Biochemist: The target is cyclic-AMP phosphodiesterase from Halorhodospira.

Target sequence: MELRALGTSGGIGQGLRTTALLVDGWLLVDAGSGVGDLTAAELGGIRDVLLTHAHLDHIAYLGLMADARIGDDSPPIRVHAPAPTLDALRAHLFNGVLWPDFTAIPTREEPVLTLHPLAPDQAVPIGALHVTPLPAQHAVPAVGYRIEDGHACFVFTGDTGPCPTFWQRLLEAEPPDALIIECAFPDALRSLALQVGHFTPGLLIDQLRQLPSGVQVWVSHLKPSAAARIEQELREQAAAARVAIELLGSGDQLRL

Starting minibinder: MTEFEREYEEVRERLEEYAEEGMSNRELMDIFLDFVDENPEEADELFKSWSLEEAIDLLSLLMN

This is the structural model for those sequences.
């Protein structure tokens, strides 16, 4: 299993890309601005999209991906997410106002996109992979994902603050090879982070102590205005707690 | 109103003026974090008292 981090930023700025992970060249996890760095051939290779939630930085390029497929006889792109996230796409993106309804274009029988609701905690086959939505604590309905191919497994949290149910599900299952987890705010803003459903370094490192050995931890989604401070706090506290972490950058490739 | 709450209001007004003058979010964040670092427990207690709307109001100034 190969992961390409197309975007890992918690916000925008010169050279920054918002959340998008490409799995094995065909499964996209979130459709942030990092999608814009793909070639036409790579874009044409995407068959399935998983969405963690409907915040704009995670869906920003979904409509443009659909537009790039118009006039092509390719099969539809299958978009998978919990029902509230798909409802938000119908109401606020694919509504004929913000963007054309690509679930009905060129026809409802053969659209560019199809929407596929995921049930909580239910593993589903998507191509050669098995995907399980995981709980998240965020300001809007949100999930993480467990993704496995029978040899390798990774977990992506999406956007979340501390979520005891997520950790219960994670620890009840076989350990993943990698965990990709967010850290959006510095420790000084801990109470604000909790209110909006994000991690700070202290909150994150404290929860990572629960992980069994052998799980590679990649930290993503740093807010740009505080990124240097968040990175400093993560490195200092991870070292003090003897917890191994890496920062996930746009363009990084993980082979699992 | 506590002395810390008055200080926060003064810092907030100054940050808004700096933002109008074109200061970057990174620079605004640095100034705000310096203020919080001088009184971290009082700042945390103030933030705990806030509604979601109050939290988003501050964060919209410091983040983009």
């Amino acid at each position: 299993m190969e992961l390409r981090a197309l975007g890992t930023s918690g916000g925008i700025g010169q050279g920054l890309r918002t959340t998008a992970l490409l799995v094995d060249g065909w499964l996209l996890v979130d459709a942030g601005s990092g999608v814009g760095d793909l070639t036409a051939a790579e874009l044409g290779g995407i068959r399935d999209v998983l969405l963690t939630h409907a915040h704009l930085d995670h869906i920003a390029y979904l409509g443009l991906m659909a537009d790039a497929r118009i006039g092509d006889d390719s099969p539809p792109i299958r978009v998978h997410a919990p029902a509230p996230t798909l409802d938000a796409l119908r109401a606020h993106l694919f509504n004929g106002v913000l963007w054309p309804d690509f679930t009905a274009i060129p026809t409802r029988e053969e659209p560019v996109l199809t929407l596929h609701p995921l049930a909580p905690d239910q593993a589903v086959p998507i191509g050669a992979l098995h995907v399980t939505p995981l709980p998240a604590q965020h300001a809007v309905p949100a999930v993480g994902y467990r993704i496995e191919d029978g040899h390798a497994c990774f977990v992506f949290t999406g956007d979340t603050g501390p979520c005891p149910t997520f950790w219960q599900r994670l620890l009840e299952a076989e350990p993943p090879d990698a965990l990709i987890i967010e850290c959006a705010f510095p420790d000084a803003l801990r109470s604000l982070a909790l209110q909006v459903g994000h991690f700070t370094p202290g909150l994150l490192i404290d929860q990572l102590r629960q992980l069994p050995s052998g799980v590679q931890v990649w930290v993503s989604h740093l807010k740009p205005s505080a990124a240097a401070r968040i990175e400093q706090e993560l490195r200092e506290q991870a070292a003090a707690a003897r917890v191994a972490i890496e920062l996930l950058g746009s363009g990084d490739q993980l082979r699992l | 109103m506590t002395e810390f709450e008055r200080e926060y209001e003064e810092v907030r007004e100054r940050l808004e003026e700096y933002a109008e003058e074109g200061m970057s979010n990174r620079e605004l964040m640095d100034i705000f974090l310096d203020f919080v670092d001088e009184n971290p427990e009082e700042a945390d207690e103030l933030f705990k008292s806030w509604s979601l709307e109050e939290a988003i109001d501050l964060l919209s100034l410091l983040m983009n």

The structures and binding effects here are model predictions, so experiments might show something different.

The first variant changes the binder's D to N at position 37, K to L at 48 and L to P at 52. Which way would predicted binding move?

Structural biologist: D37 forms a salt bridge with target R229, K48 grazes target S191 and Q195, and L52 rests against target Q195 and V196. Predicted binding moves sharply downward, and no reliable complex emerges. Losing the charge pair or putting proline in helix 4 could be responsible.

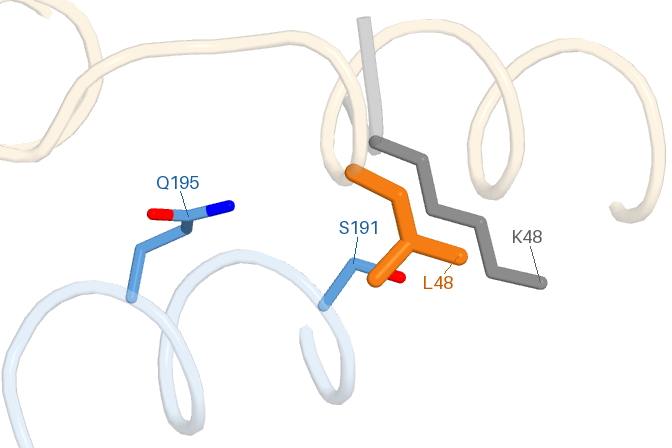
K to L at position 48 near target S191 and Q195, with the old side chain gray, the new one orange and target residues blue. These views use one predicted model apiece and draw its polar contacts as dashes; only those that persist from model to model count as bonds in the text.

Biochemist: Is R to H at position 26 with M to V at 29 an upgrade or a downgrade?

Structural biologist: In helix 2, R26 brushes target S225, while M29 lies against target L189, S225 and A226. This is a predicted downgrade. H26 settles against S225 and binder A55 against target Q195, but V29 loses L189 and only skims the others. Valine's branched shape may suit this helix poorly.

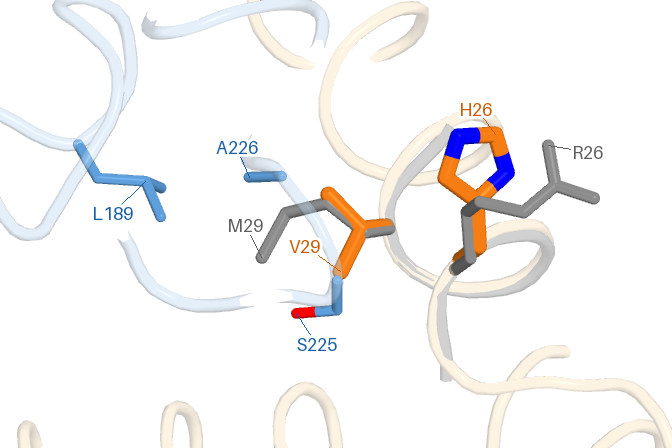
M to V at position 29 and R to H at 26, with target L189, S225 and A226.

Biochemist: Would predicted binding be better or worse after R to T at position 26, V to F at 36, D to L at 37 and L to H at 52?

Structural biologist: R26 and V36 lightly touch target S225 and A188 respectively, D37 pairs with target R229, and L52 meets target Q195 and V196. Much worse, by prediction, with no dependable placement. Leucine cannot keep the salt bridge, and phenylalanine may crowd A188.

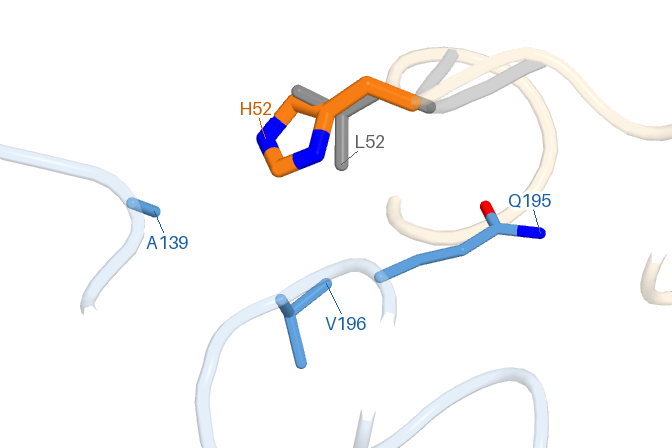
L to H at position 52, with target A139, Q195 and V196.

Biochemist: Would you call K to Y at position 48 with N to A at 64 a gain, a loss or neutral?

Structural biologist: K48 skims target S191 and Q195, and the terminal N64 skims target I12 and P224. A predicted loss. Y48 stays as peripheral as the lysine, and A64 makes no lasting contact. Such faint contacts don't readily explain the drop.

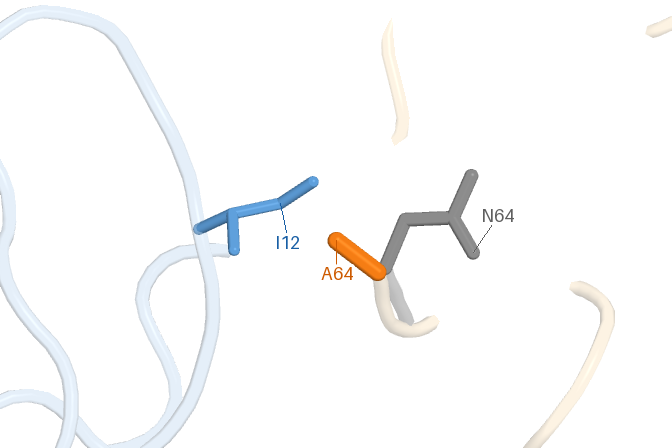
N to A at position 64, with target I12.

Biochemist: Suppose the binder acquires D to M at position 37, A to M at 55 and L to F at 59. Where does modelled binding go?

Structural biologist: D37 pairs with target R229. In helix 4, A55 grazes target L192 and Q195, and L59 nestles among target F185, L192 and V196. Steeply downward, the model predicts, without a trustworthy arrangement. The larger side chains may overfill that hydrophobic patch, though the missing charge could also matter.

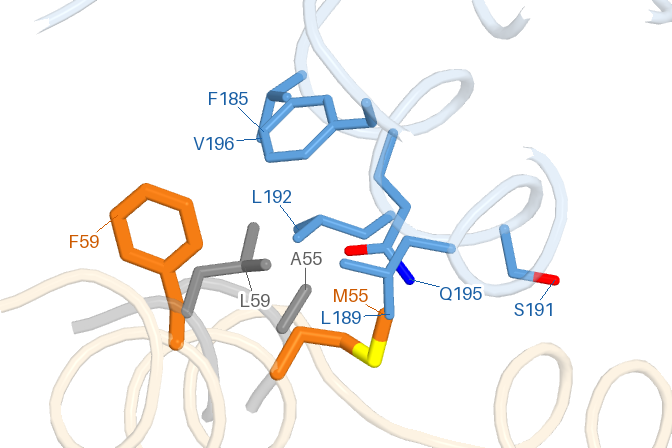
L to F at position 59 and A to M at 55, with target residues including F185, L192, Q195 and V196.

Biochemist: Upgrade or downgrade for N to L at position 25, F to M at 32 and F to W at 47?

Structural biologist: N25 brushes target S225, and F32 covers target L189. F47, in helix 3, lies on target L192 and makes a backbone hydrogen bond to target Q195. A large predicted downgrade, leaving the binder's position uncertain. Tryptophan may not fit where phenylalanine does.

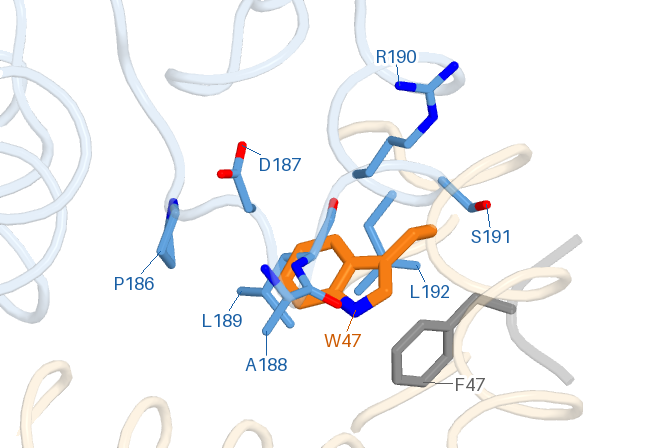
F to W at position 47, overlaid on the earlier design's pose, with target residues P186 through L192.

Biochemist: Is the binder predicted to bind better or worse with F to R at position 47 and S to T at 51?

Structural biologist: F47 leans on target L192, while the loop residue S51 just reaches target Q195. Far worse is the prediction, and no convincing complex forms. I suspect the charged arginine is a poor partner for leucine.

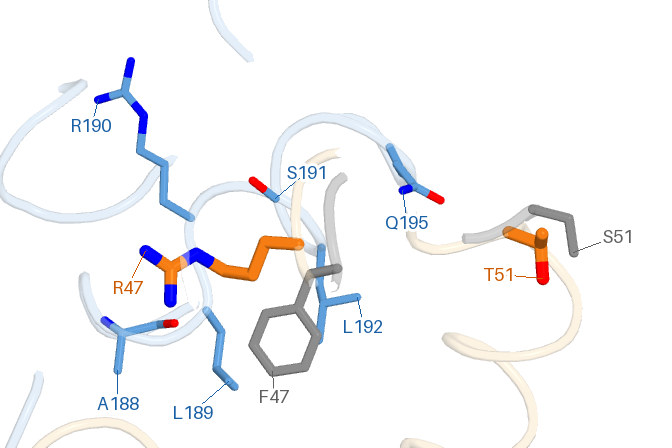
F to R at position 47 and S to T at 51, overlaid on the earlier pose, with target residues including L189, L192 and Q195.

Biochemist: Gain, loss or neutral for V to L at position 11, R to E at 26 and M to A at 29?

Structural biologist: V11, in helix 1, has no regular target contact. R26 grazes target S225, and M29 spans target L189, S225 and A226. A computed loss. L11 stays off the interface, while E26 and A29 both meet S225. Binder D30 and D34 gain salt bridges to target R229, and binder M63 trades target K223 for A226. Reduced packing around L189 might contribute, but the mutations aren't separated.

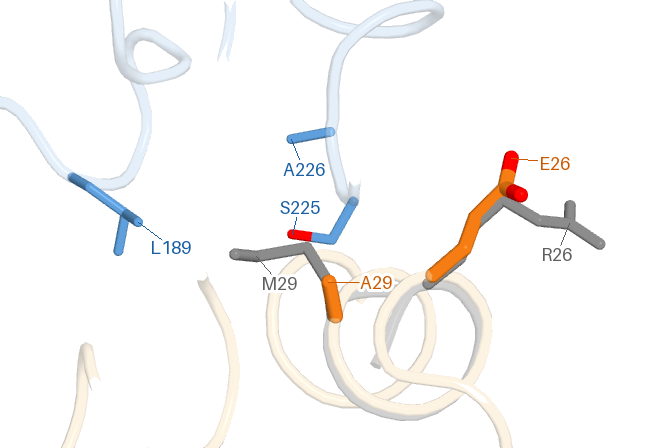
M to A at position 29 and R to E at 26, with target L189, S225 and A226.

Biochemist: Which direction would predicted binding take with R to T at position 26, M to Q at 29, F to G at 32 and L to E at 33?

Structural biologist: R26 skims target S225. M29, F32 and L33 surround target L189, with L33 also against target P186 and R229. Strongly downward, in the model, with no secure docking. This probably strips helix 2 of its hydrophobic face, and glycine may loosen the helix too.

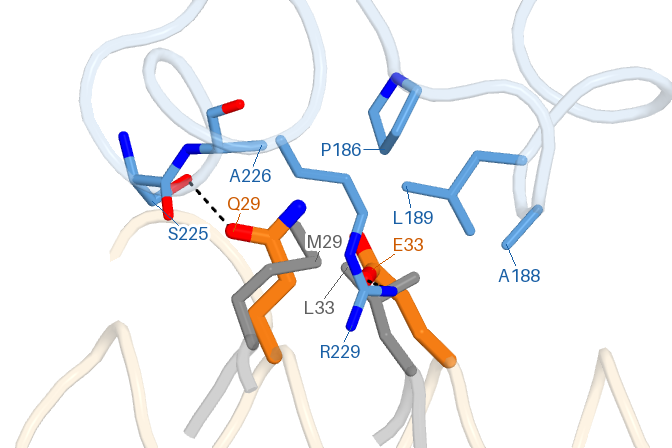
L to E at position 33 and M to Q at 29, with target residues including P186, L189, S225 and R229.

Biochemist: Is it an upgrade or a downgrade to combine N to F at position 25, R to K at 26, F to Y at 47 and K to Q at 48?

Structural biologist: N25 and R26 brush target S225, K48 brushes target S191 and Q195, and F47 sits on target L192. A major downgrade is predicted, with the complex unresolved. Tyrosine's hydroxyl may be costly to bury there, although the other mutations could share the blame.

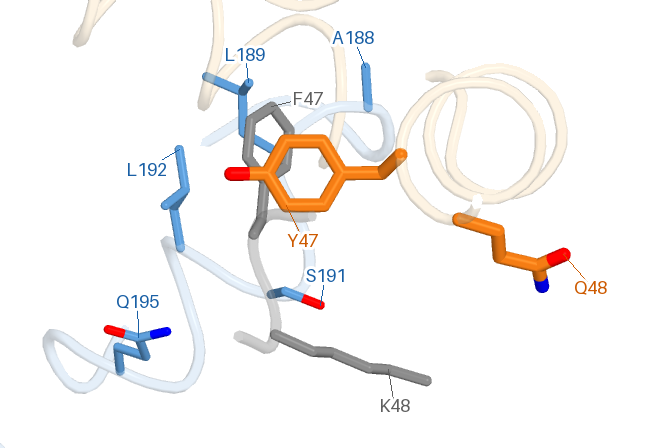
F to Y at position 47 and K to Q at 48, overlaid on the earlier pose, with target residues including S191, L192 and Q195.

Biochemist: Better or worse after F to H at position 47 and W to R at 50?

Structural biologist: F47 and the loop residue W50 both press on target L192 and make backbone hydrogen bonds to target Q195. Much worse, the model says, and it finds no reliable fit. Polar replacements likely leave L192 without its hydrophobic cover.

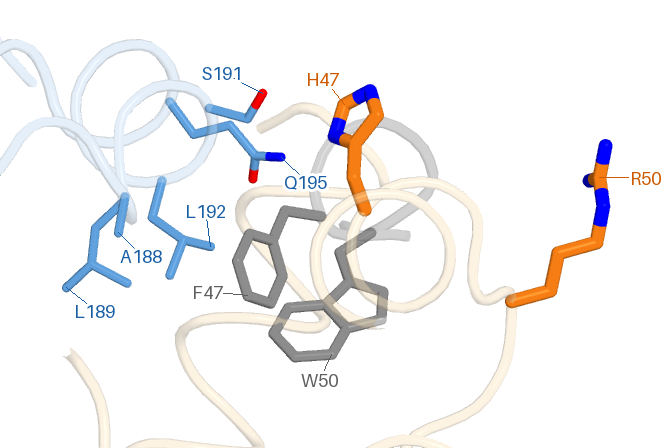
F to H at position 47 and W to R at 50, overlaid on the earlier pose, with target residues including L192 and Q195.

Biochemist: How would you label W to F at position 50 with M to F at 63: gain, loss or neutral?

Structural biologist: W50 meets target L192 and Q195, and M63, in the terminal loop, lies against target F185 and K223. A large predicted gain, so this replaces the starting sequence as the best design so far. Both phenylalanines keep the same partners, including the backbone hydrogen bond to Q195. A smaller ring may fit better at 50, or a rigid aromatic may suit F185, but the contacts don't settle which.

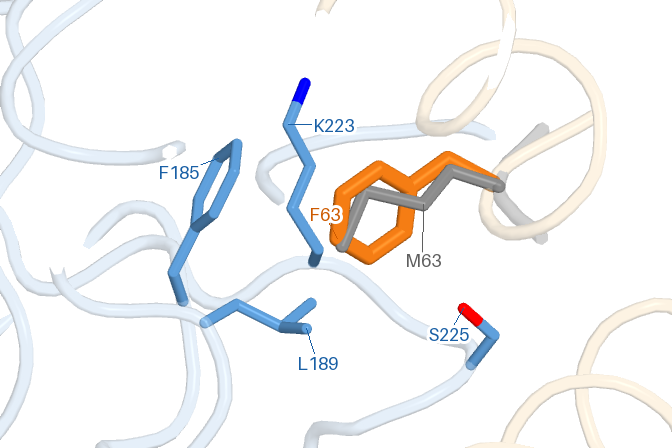
M to F at position 63, with target F185, L189, K223 and S225.

Biochemist: If that design acquires E to Q at position 21, M to A at 29 and A to T at 55, which way is binding expected to move?

Structural biologist: E21 has no steady target partner, M29 touches target L189, S225 and A226, and A55 hardly reaches target L192 and Q195. Upward, by prediction, and all three mutations are kept. Q21 remains uninvolved and A29 retains S225. T55 now fits against L192 and Q195 and hydrogen bonds to the latter, plausibly because threonine offers both a methyl and a hydroxyl.

Binder D34 also pairs with target R229, binder L58 reaches L192, and binder F63 reaches L189. That last contact may make up for the missing methionine, which could explain why A29 fares differently here.

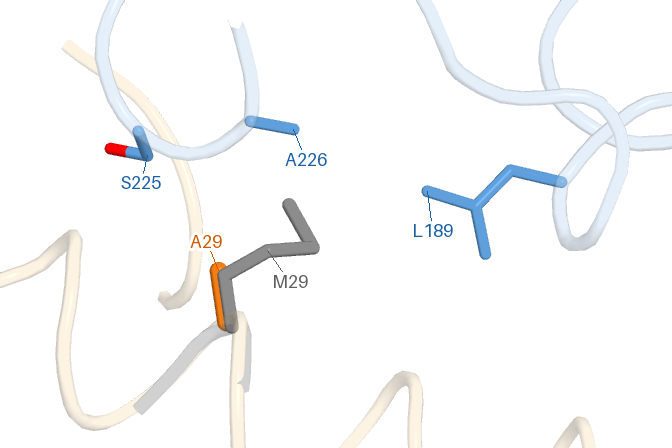
M to A at position 29, with target L189, S225 and A226.

Biochemist: Is adding N to K at position 25, R to E at 26, D to H at 30 and E to R at 54 an upgrade or a downgrade?

Structural biologist: N25 and R26 graze target S225, D30 grazes target R229, and E54 makes no consistent contact. A predicted upgrade, and all four carry forward. E26 rests against S225, K25 still only brushes it, and neither H30 nor R54 holds the target. The salt bridge from binder D34 to R229 disappears, so it seems dispensable. The contacts don't clearly explain the gain, especially as E26 also appears in a losing variant.

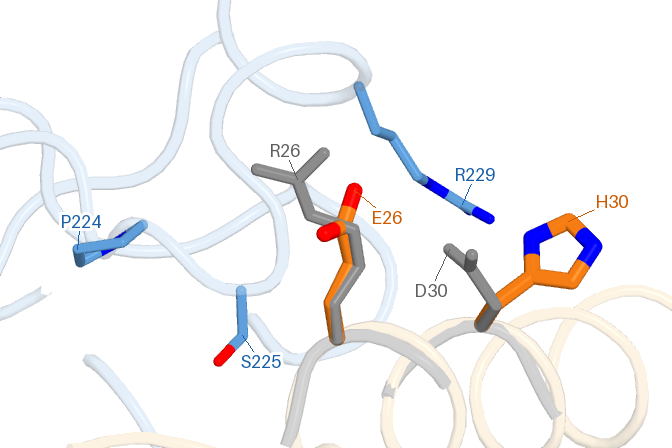
R to E at position 26 and D to H at 30, with target P224, S225 and R229.

Biochemist: Is the best design so far predicted to bind better or worse after R to Y at position 12, F to W at 35, V to A at 36 and L to Q at 52?

Structural biologist: R12 and F35 lack steady target contacts. V36 now sits against target A188, while L52 only skims target Q195 and V196. Far worse is expected, with no credible placement. Alanine may leave a gap at A188, or the other mutations may disturb the binder's fold.

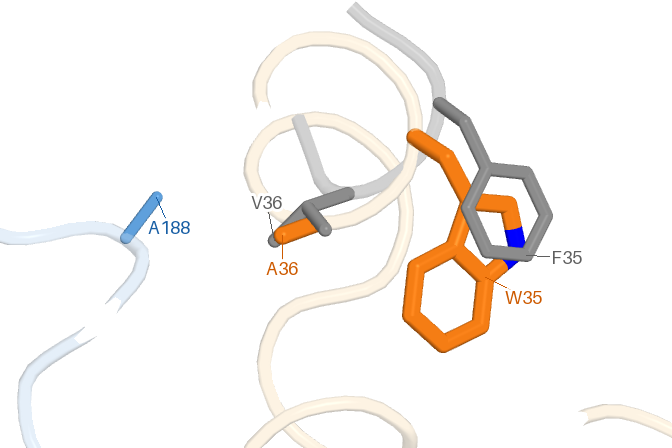
V to A at position 36 and F to W at 35, with target A188.

Biochemist: Gain, loss or neutral for F to A at position 47, F to Q at 50, L to R at 59 and L to M at 62?

Structural biologist: F47, F50 and L59 cluster around target L192, and L62 makes a backbone hydrogen bond to target S225. A heavy predicted loss, with no dependable complex. Removing the rings and pushing a charge toward target F185 and V196 probably dismantles the hydrophobic center of the interface.

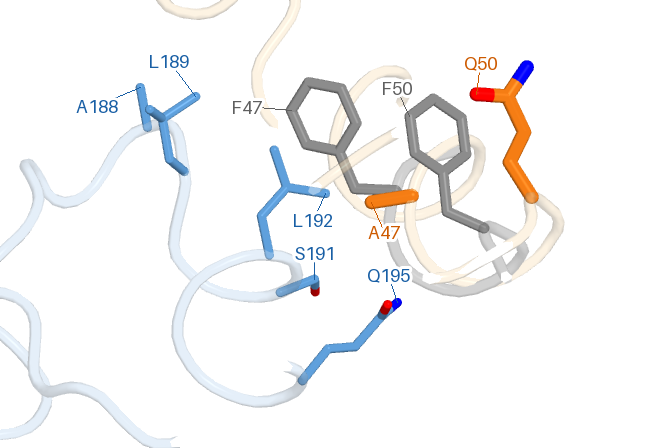
F to A at position 47 and F to Q at 50, overlaid on the earlier pose, with target residues including L189, L192 and Q195.

Biochemist: Which design is best overall?

Structural biologist: The one carrying Q21, K25, E26, A29, H30, F50, R54, T55 and F63. It is predicted to bind far better than the start, with a confidently modelled interface.

Final sequence: MTEFEREYEEVRERLEEYAEQGMSKEELAHIFLDFVDENPEEADELFKSFSLERTIDLLSLLFN

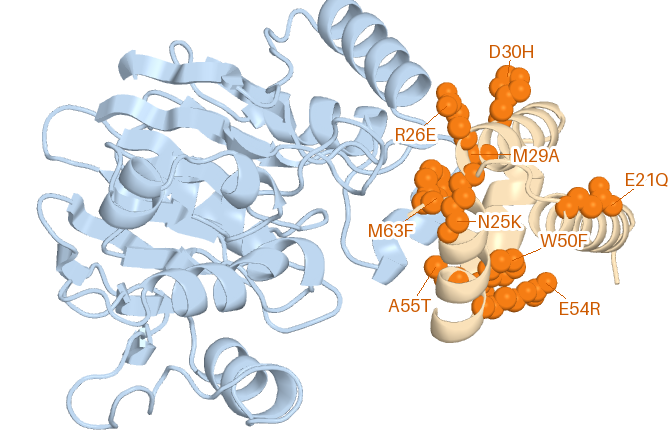
The final complex, with the target pale blue, the binder pale orange and side chains that differ from the start as orange spheres.

Biochemist: What does this target want from a binder?

Structural biologist: The predictions favor closely fitted hydrophobic cover for target F185, L189, L192 and V196. On the binder, that means phenylalanines at 32, 47, 50 and 63 and leucines at 33 and 59, with valine at 36 against target A188. Around these, they favor binder D37 paired with target R229, binder D44 hydrogen bonded to target S191, and binder T55 to target Q195. Backbone hydrogen bonds to target Q195, K223 and S225 complete the rim, and alanine seems acceptable at binder position 29 when binder F63 helps cover target L189.

They disfavor charged or polar replacements in the hydrophobic center, and extra salt bridges alone don't guarantee a predicted gain. Every variant that alters binder D37, F47 or L52 is predicted to bind far worse. Those changes always come with other mutations, so no single one is shown to be the cause, but the predictions favor leaving these residues in place.